Side-chain changes in a nanobody against a Pontibacter DUF4923 protein

The target is a DUF4923 family protein from Pontibacter: MKKLKFLSYLIATLLMVTTVSCDDDDDDALPNNTSLLTASEWTGDKVYFQGMDVTNNPLSPIDVKSVKITFKSDGTYSGQIEGVSKSGTWEFNQTETQIIMDKDTNDELIADIKRLTSTEFWAEGDFAGVGEDVEIRFVH

The starting binder is a nanobody, numbered sequentially along its chain: EVQLVESGGGLVQAGGSLGLSCSASGLNFLFQTMGWYRQAPGKQREFVARITGSGRTEYADTVKGRFTISRDNAKNTVYLQMNSLKPEDTAVYYCSSLFLDVKQYWGQGTLVTVSS

Predicted starting complex, target first:
């Protein structure tokens, strides 16, 4: 392991202590985050904005349950939202606290991973592209 | 930077038809409720039509049955088809995008003149 990457990983691990303590893996001797993320297709369940459930807000522009996404271990994804298909690339950041979608493209999106278990995947980011973070919660 | 660019405005005779379009960039189009508003001289800007990313539509009573809003999510474009135009439809028409009730953007507007 190169010295610079290892030190960066150690620092990021310290900053992520709260995420480890909030991870329900206390009971789970589970596979790594890649295995959890790539296990099967995720379906949208809920949308949160500033801590409030806005899934059924009349001004919500999308039906979150129409969102389907599959991640593959080869670093690709495919999915759909409102019947529009999209595919591209994904990767974790060095600490596996963020997912980076379509890196180095005009469509690049970086989302914070708020929860990742065998049944739940919660990601928060600027999905609307308007400078406002939204948390989308997926299940499978 | 968010940009909304309307096109299609012009002069049309009463009873005629006109199609407007609005091209959006700098945002995730699917996460926007797109809309059309209009402002006649000396009047307040008023709602005309809106369409969510999922395709749900709403119209002002004054345009129901005559105007149709639609969107092409692959082209990041929203449309307003205006039929059976009346002189009172004369206005500057503005494209808008709305994320929930917290972020709203406007185009520069396109003038529609309906002559009698």

Every structure and binding effect described here is computed rather than measured.

The first variant, V102L, lengthens a valine in the binder's CDR3 that rests against target F49. It is predicted to be an affinity-reducing change, so the starting design remains the running best. Leucine still touches only F49, which suggests that the added bulk finds no further surface to cover.

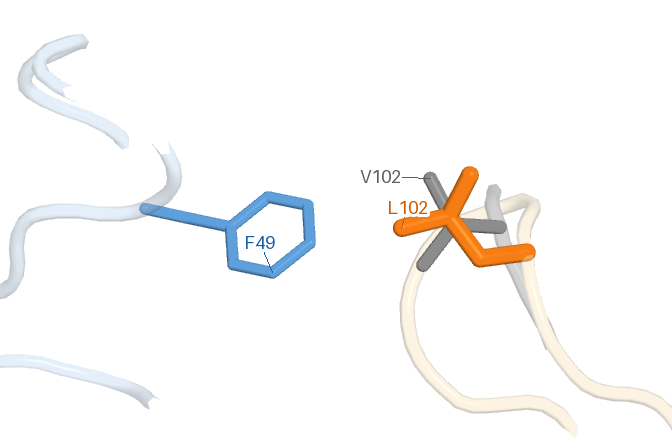
V102L beside target F49, with the old side chain in gray, the new one in orange and the target's residues in blue. Each close-up shows one of several predicted models, with close polar atoms joined by dashes; a bond that most other predictions lack is treated as absent in the text.

L100A shortens another CDR3 residue that lies against target F49. The calculation suggests much poorer binding, and the binder can no longer be placed reliably on the target. A methyl group is probably too small to cover the hydrophobic surface that leucine buries.

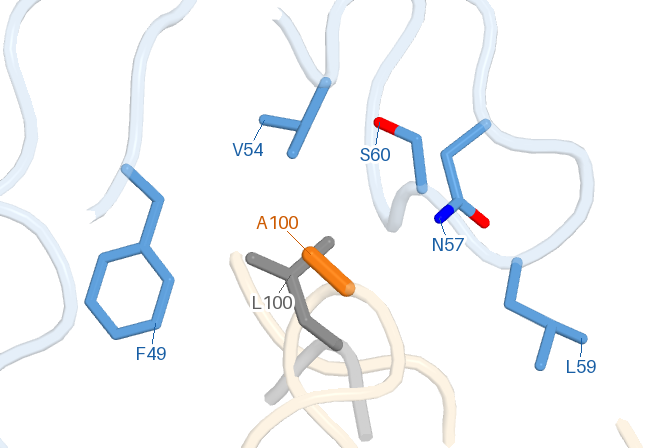
L100A with target F49, V54, N57, L59 and S60.

L100M gives the same leucine's place beside target F49 to a longer, unbranched side chain. The expectation is that this strengthens binding, and the variant becomes the running best. Methionine reaches target V54 and L59 as well as F49, and binder F99 now meets F49 too, although binder T52 and R56 lose their contacts with target P61 and S60, respectively. A flexible nonpolar chain may follow this loop surface more comfortably than a branched one.

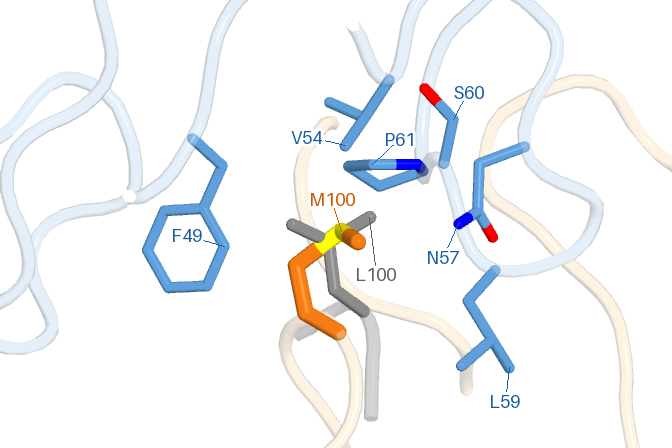
L100M with target F49, V54, L59 and neighboring residues.

F31Y+Y105W alters two aromatic residues. Binder F31, in CDR1, sits among target P61, I62, I81, F127, A128 and I136, while Y105, in CDR3, touches target V130. As a result of the pair, predicted affinity decreases. W105 keeps its partner, but Y31 loses I81 and I136, and binder Q32 loses its hydrogen bond to the backbone of A128. A hydroxyl may be unwelcome in so nonpolar a pocket, though the effects of the two mutations cannot be separated.

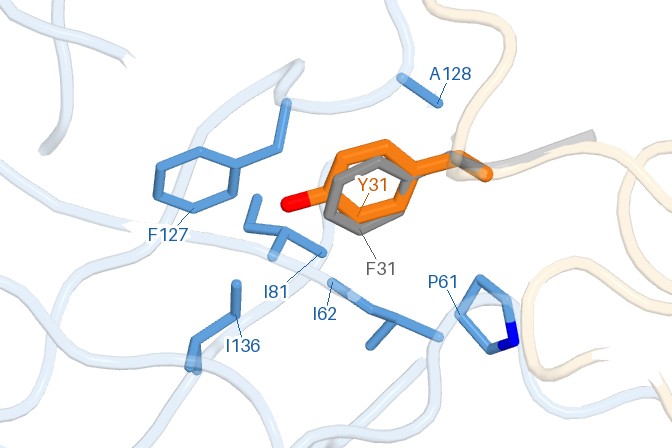
F31Y with target P61, I62, I81, F127, A128 and I136.

L30F puts a ring in place of a CDR1 leucine that contacts target I81 and V84. In the modelled complex, this is an affinity-reducing change. Phenylalanine keeps I81 but exchanges V84 for target I62 and E82. The flat ring may fit the aliphatic strand residues less well than leucine does.

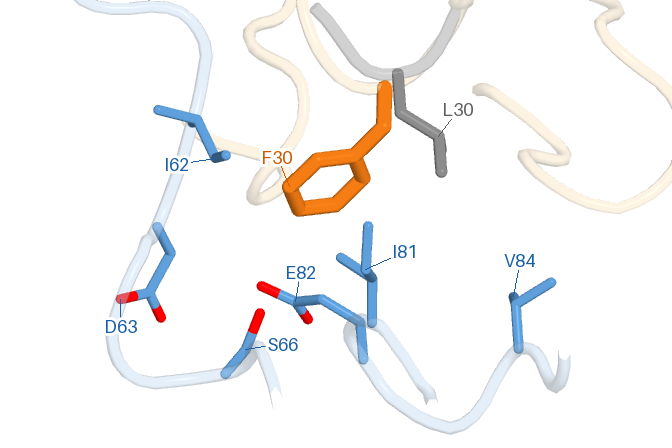
L30F with target I62, I81, E82, V84 and neighboring residues.

G26N+D101E replaces a CDR1 glycine that grazes target G129 and extends a CDR3 aspartate lying against target L59. The prediction points to poorer binding. N26 finds no lasting partner, and E101 stays on L59 while binder M100 loses it. The longer acid may crowd the methionine, or CDR1 may need glycine's backbone freedom.

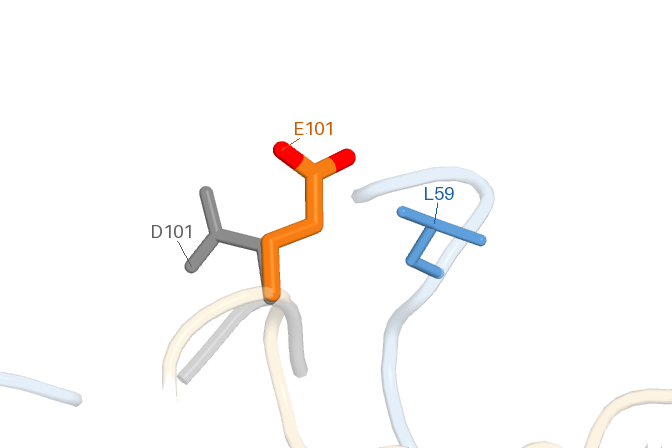
D101E beside target L59.

G53N+F99Y changes a CDR2 glycine whose backbone hydrogen-bonds to that of target P61, along with a CDR3 phenylalanine surrounded by target F49, P61, A128, V130, E132 and V134. The pair is expected to weaken binding greatly. No dependable arrangement of the complex emerges. Both mutations add bulk and polarity close to the target, and this variant alone cannot show which matters.

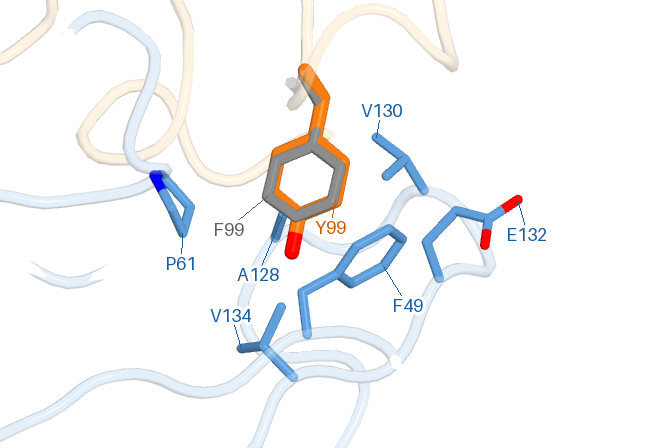
The F99Y mutation of G53N+F99Y, with target F49, P61, A128, V130, E132 and V134.

F31L removes the binder's aromatic ring from the pocket lined by target P61, I62, I81, F127, A128 and I136. Computed affinity decreases sharply as a result. Leucine retains much of the pocket but misses I81 and I136, and the hydrogen bond from binder Q32 to target A128 disappears. Hydrophobic character alone seems insufficient here without the reach and shape of phenylalanine.

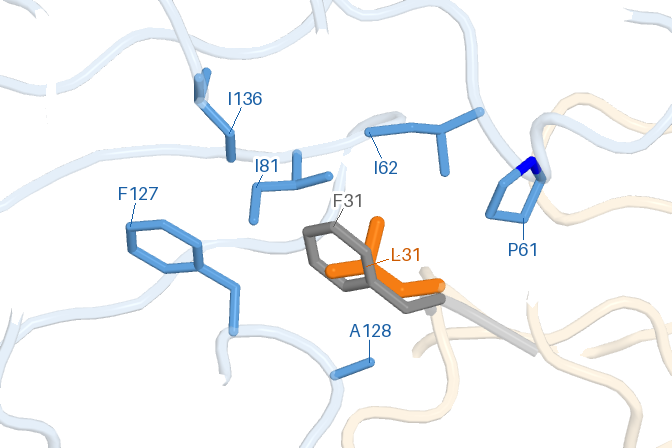
F31L with target P61, I62, I81, F127, A128 and I136.

F99Y, now on its own, adds a hydroxyl to the binder ring that lies between target F49 and P61 and the stretch from A128 to V134. It is predicted to be a strongly affinity-reducing change, again with no reliable placement of the binder. This mutation would therefore suffice to explain the result of G53N+F99Y. The hydroxyl probably lacks either room or a hydrogen-bond partner to replace the water it must shed.

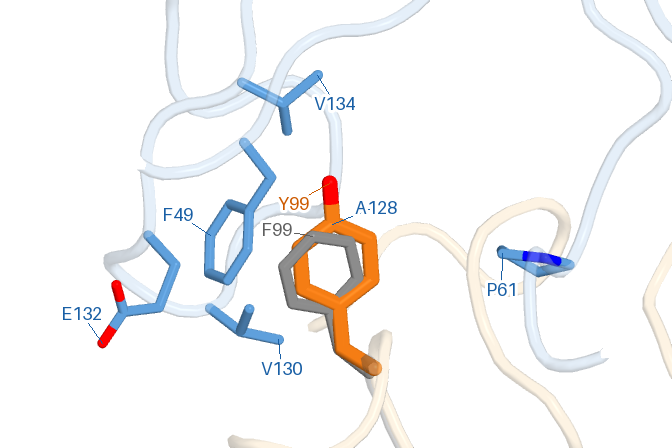
F99Y with target F49, P61, A128, V130, E132 and V134.

F31I places a beta-branched side chain where the CDR1 phenylalanine reaches target I81 and I136. Modelling suggests far poorer binding and yields no trustworthy contacts to inspect. Taken with F31L, the result implies that a shorter aliphatic side chain cannot stand in for this ring.

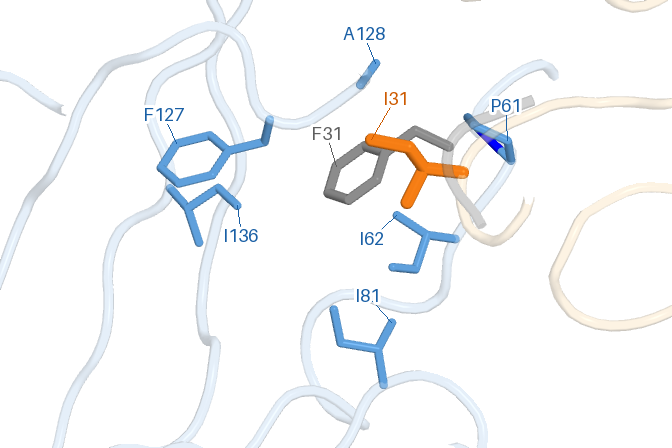
F31I with target P61, I62, I81, F127, A128 and I136.

N28W+F31I combines that pocket mutation with replacement of a CDR1 asparagine that hydrogen-bonds to the backbone of target F127 and A128. The expectation is that binding weakens greatly, and the binder's position is again uncertain. Tryptophan evidently does not compensate for the loss of F31, but its own effect is unknown because F31I is already so costly.

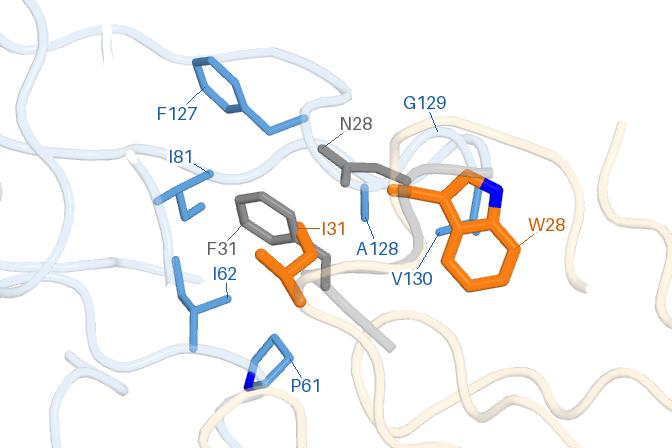
N28W+F31I laid onto the earlier design's pose, with target P61, I62, I81, F127 to V130, and I136.

G53S adds a small polar side chain to the CDR2 glycine that shares a backbone hydrogen bond with target P61. As a result, predicted affinity increases, and G53S joins L100M in the running best. The hydrogen bond is no longer seen, and serine only brushes target P61, I62, D63 and E82, while binder M100 gains contact with P61. A small hydroxyl may suit this partly acidic edge, but such light contacts do not clearly explain the gain.

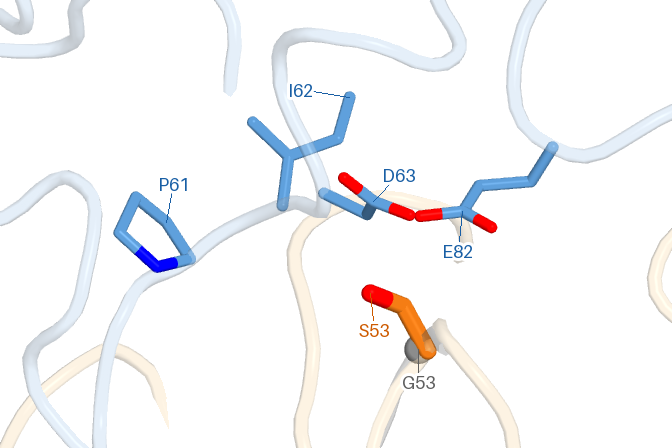
G53S with target P61, I62, D63 and E82.

T33W+T52S enlarges a CDR1 threonine that has no consistent partner and trims a CDR2 threonine that just reaches target P58. The pair is computed to be an affinity-enhancing change, and both mutations enter the running best. W33 lies against target L59 and hydrogen-bonds to the backbone of target S60, a residue that binder M100 ceases to touch. S52 makes no persistent contact. Tryptophan, which offers both a broad nonpolar face and a hydrogen-bond donor, is a plausible contributor, but neither mutation is tested alone.

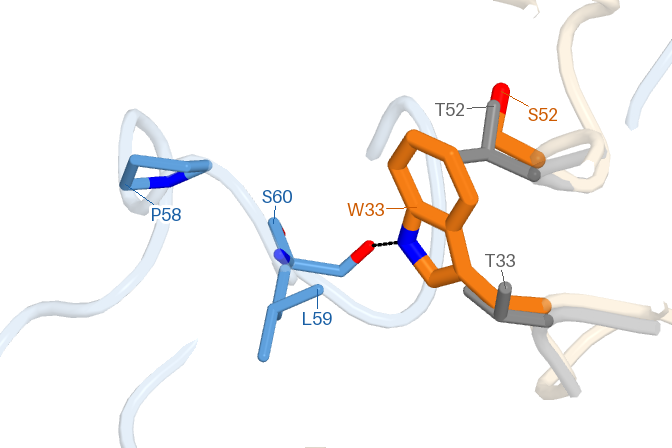
T33W+T52S with target P58, L59 and S60.

M100L+K103N restores leucine where the binder's methionine now touches target F49, V54 and P61, and shortens a CDR3 lysine lying along target V130 and E132. The calculation suggests poorer binding. L100 contacts target F49, V54, L59 and S60, N103 keeps only V130, and binder W33 loses its hydrogen bond to S60. Although the binder gains contacts with target P61 elsewhere, these may not offset the lost bond and the removal of a positive charge near acidic E132.

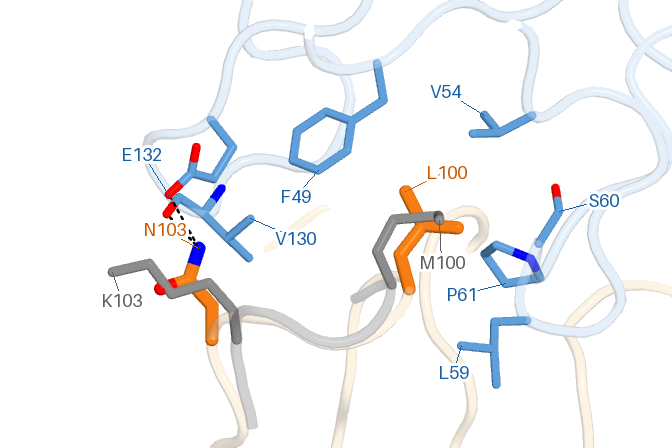
M100L+K103N with target F49, V54, L59, S60, P61, V130 and E132.

W33I+M100L makes the same reversion beside target F49, V54 and P61 and replaces the tryptophan that engages target L59 and S60. This is expected to weaken binding. L100 keeps the methionine's partners, and I33 still touches L59 but has no side-chain donor for S60. The missing hydrogen bond is a likely cost, though the earlier preference for methionine suggests that leucine may also contribute through a poorer fit.

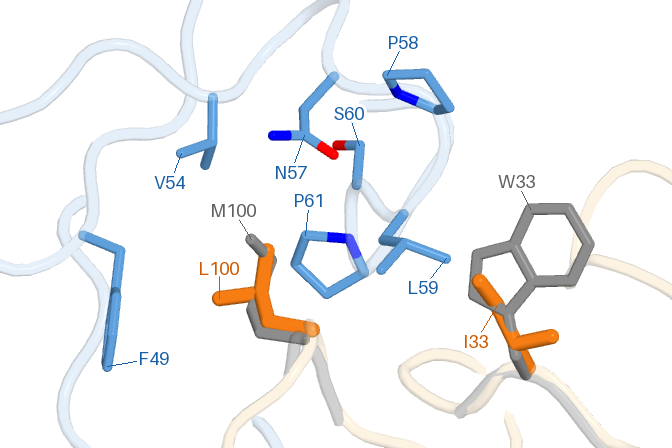
W33I+M100L with target F49, V54 and N57 to P61.

F99I puts isoleucine in place of the CDR3 ring that spans target F49, P61, A128, V130, E132 and V134. Modelled affinity decreases steeply as a result. Of those partners, only F49 remains. Branching next to the backbone probably keeps the side chain from extending across the site.

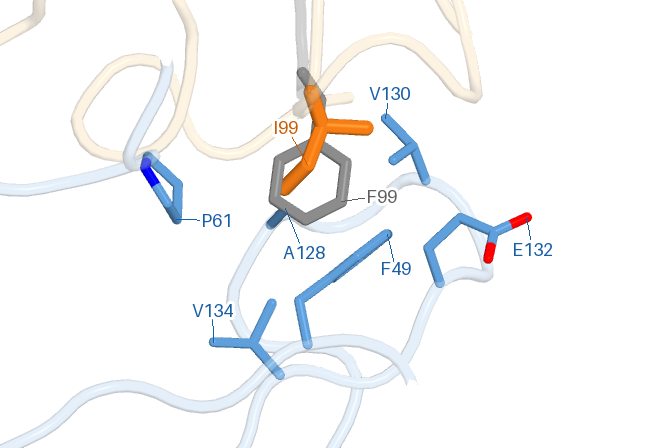
F99I with target F49, P61, A128, V130, E132 and V134.

F99L replaces the same ring, amid the same target residues, with leucine. It is predicted to be a roughly affinity-neutral change, and the running best retains F99. Leucine preserves all of the ring's partners. Like phenylalanine, it branches one carbon farther out than isoleucine, so the site appears to need that geometry and a nonpolar tip more than it needs aromaticity.

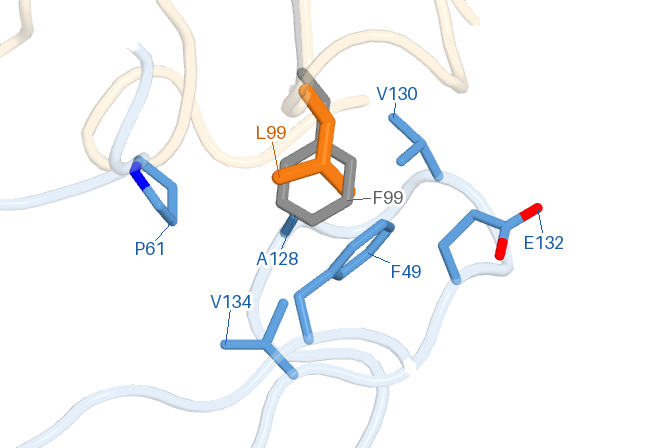
F99L with target F49, P61, A128, V130, E132 and V134.

The best design overall carries T33W+T52S+G53S+L100M. It has a confidently modelled interface and is predicted to bind far better than the starting nanobody.

Its sequence is: EVQLVESGGGLVQAGGSLGLSCSASGLNFLFQWMGWYRQAPGKQREFVARISSSGRTEYADTVKGRFTISRDNAKNTVYLQMNSLKPEDTAVYYCSSLFMDVKQYWGQGTLVTVSS

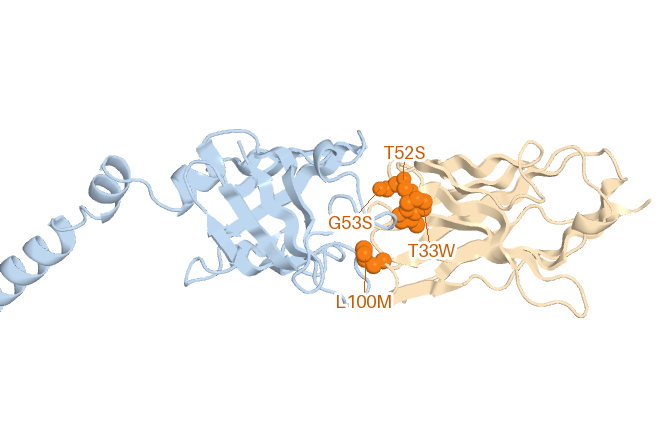
The whole final complex, with the target in pale blue, the binder in pale orange and the side chains of T33W+T52S+G53S+L100M as orange spheres.

The predictions favor a binder that covers this largely hydrophobic site with well-fitted nonpolar side chains at positions 31, 99 and 100. Position 31 does best with phenylalanine, reaching toward target I136. Position 99 accepts phenylalanine or leucine between target F49 and V134, and position 100 prefers flexible methionine against target F49 and V54. Around this core, the favored binder has a small serine at 53 and tryptophan at 33 paired with serine at 52. Its N28, Q32 and W33 supply hydrogen bonds to the target's loop backbone.

The predictions argue most strongly against leucine or isoleucine at binder position 31, tyrosine or isoleucine at 99, and alanine at 100. They also disfavor the added bulk of L30F and V102L. Tyrosine at 31 and removal of the binder's K103 from beside target E132 look unfavorable as well, although that evidence comes only from paired mutations.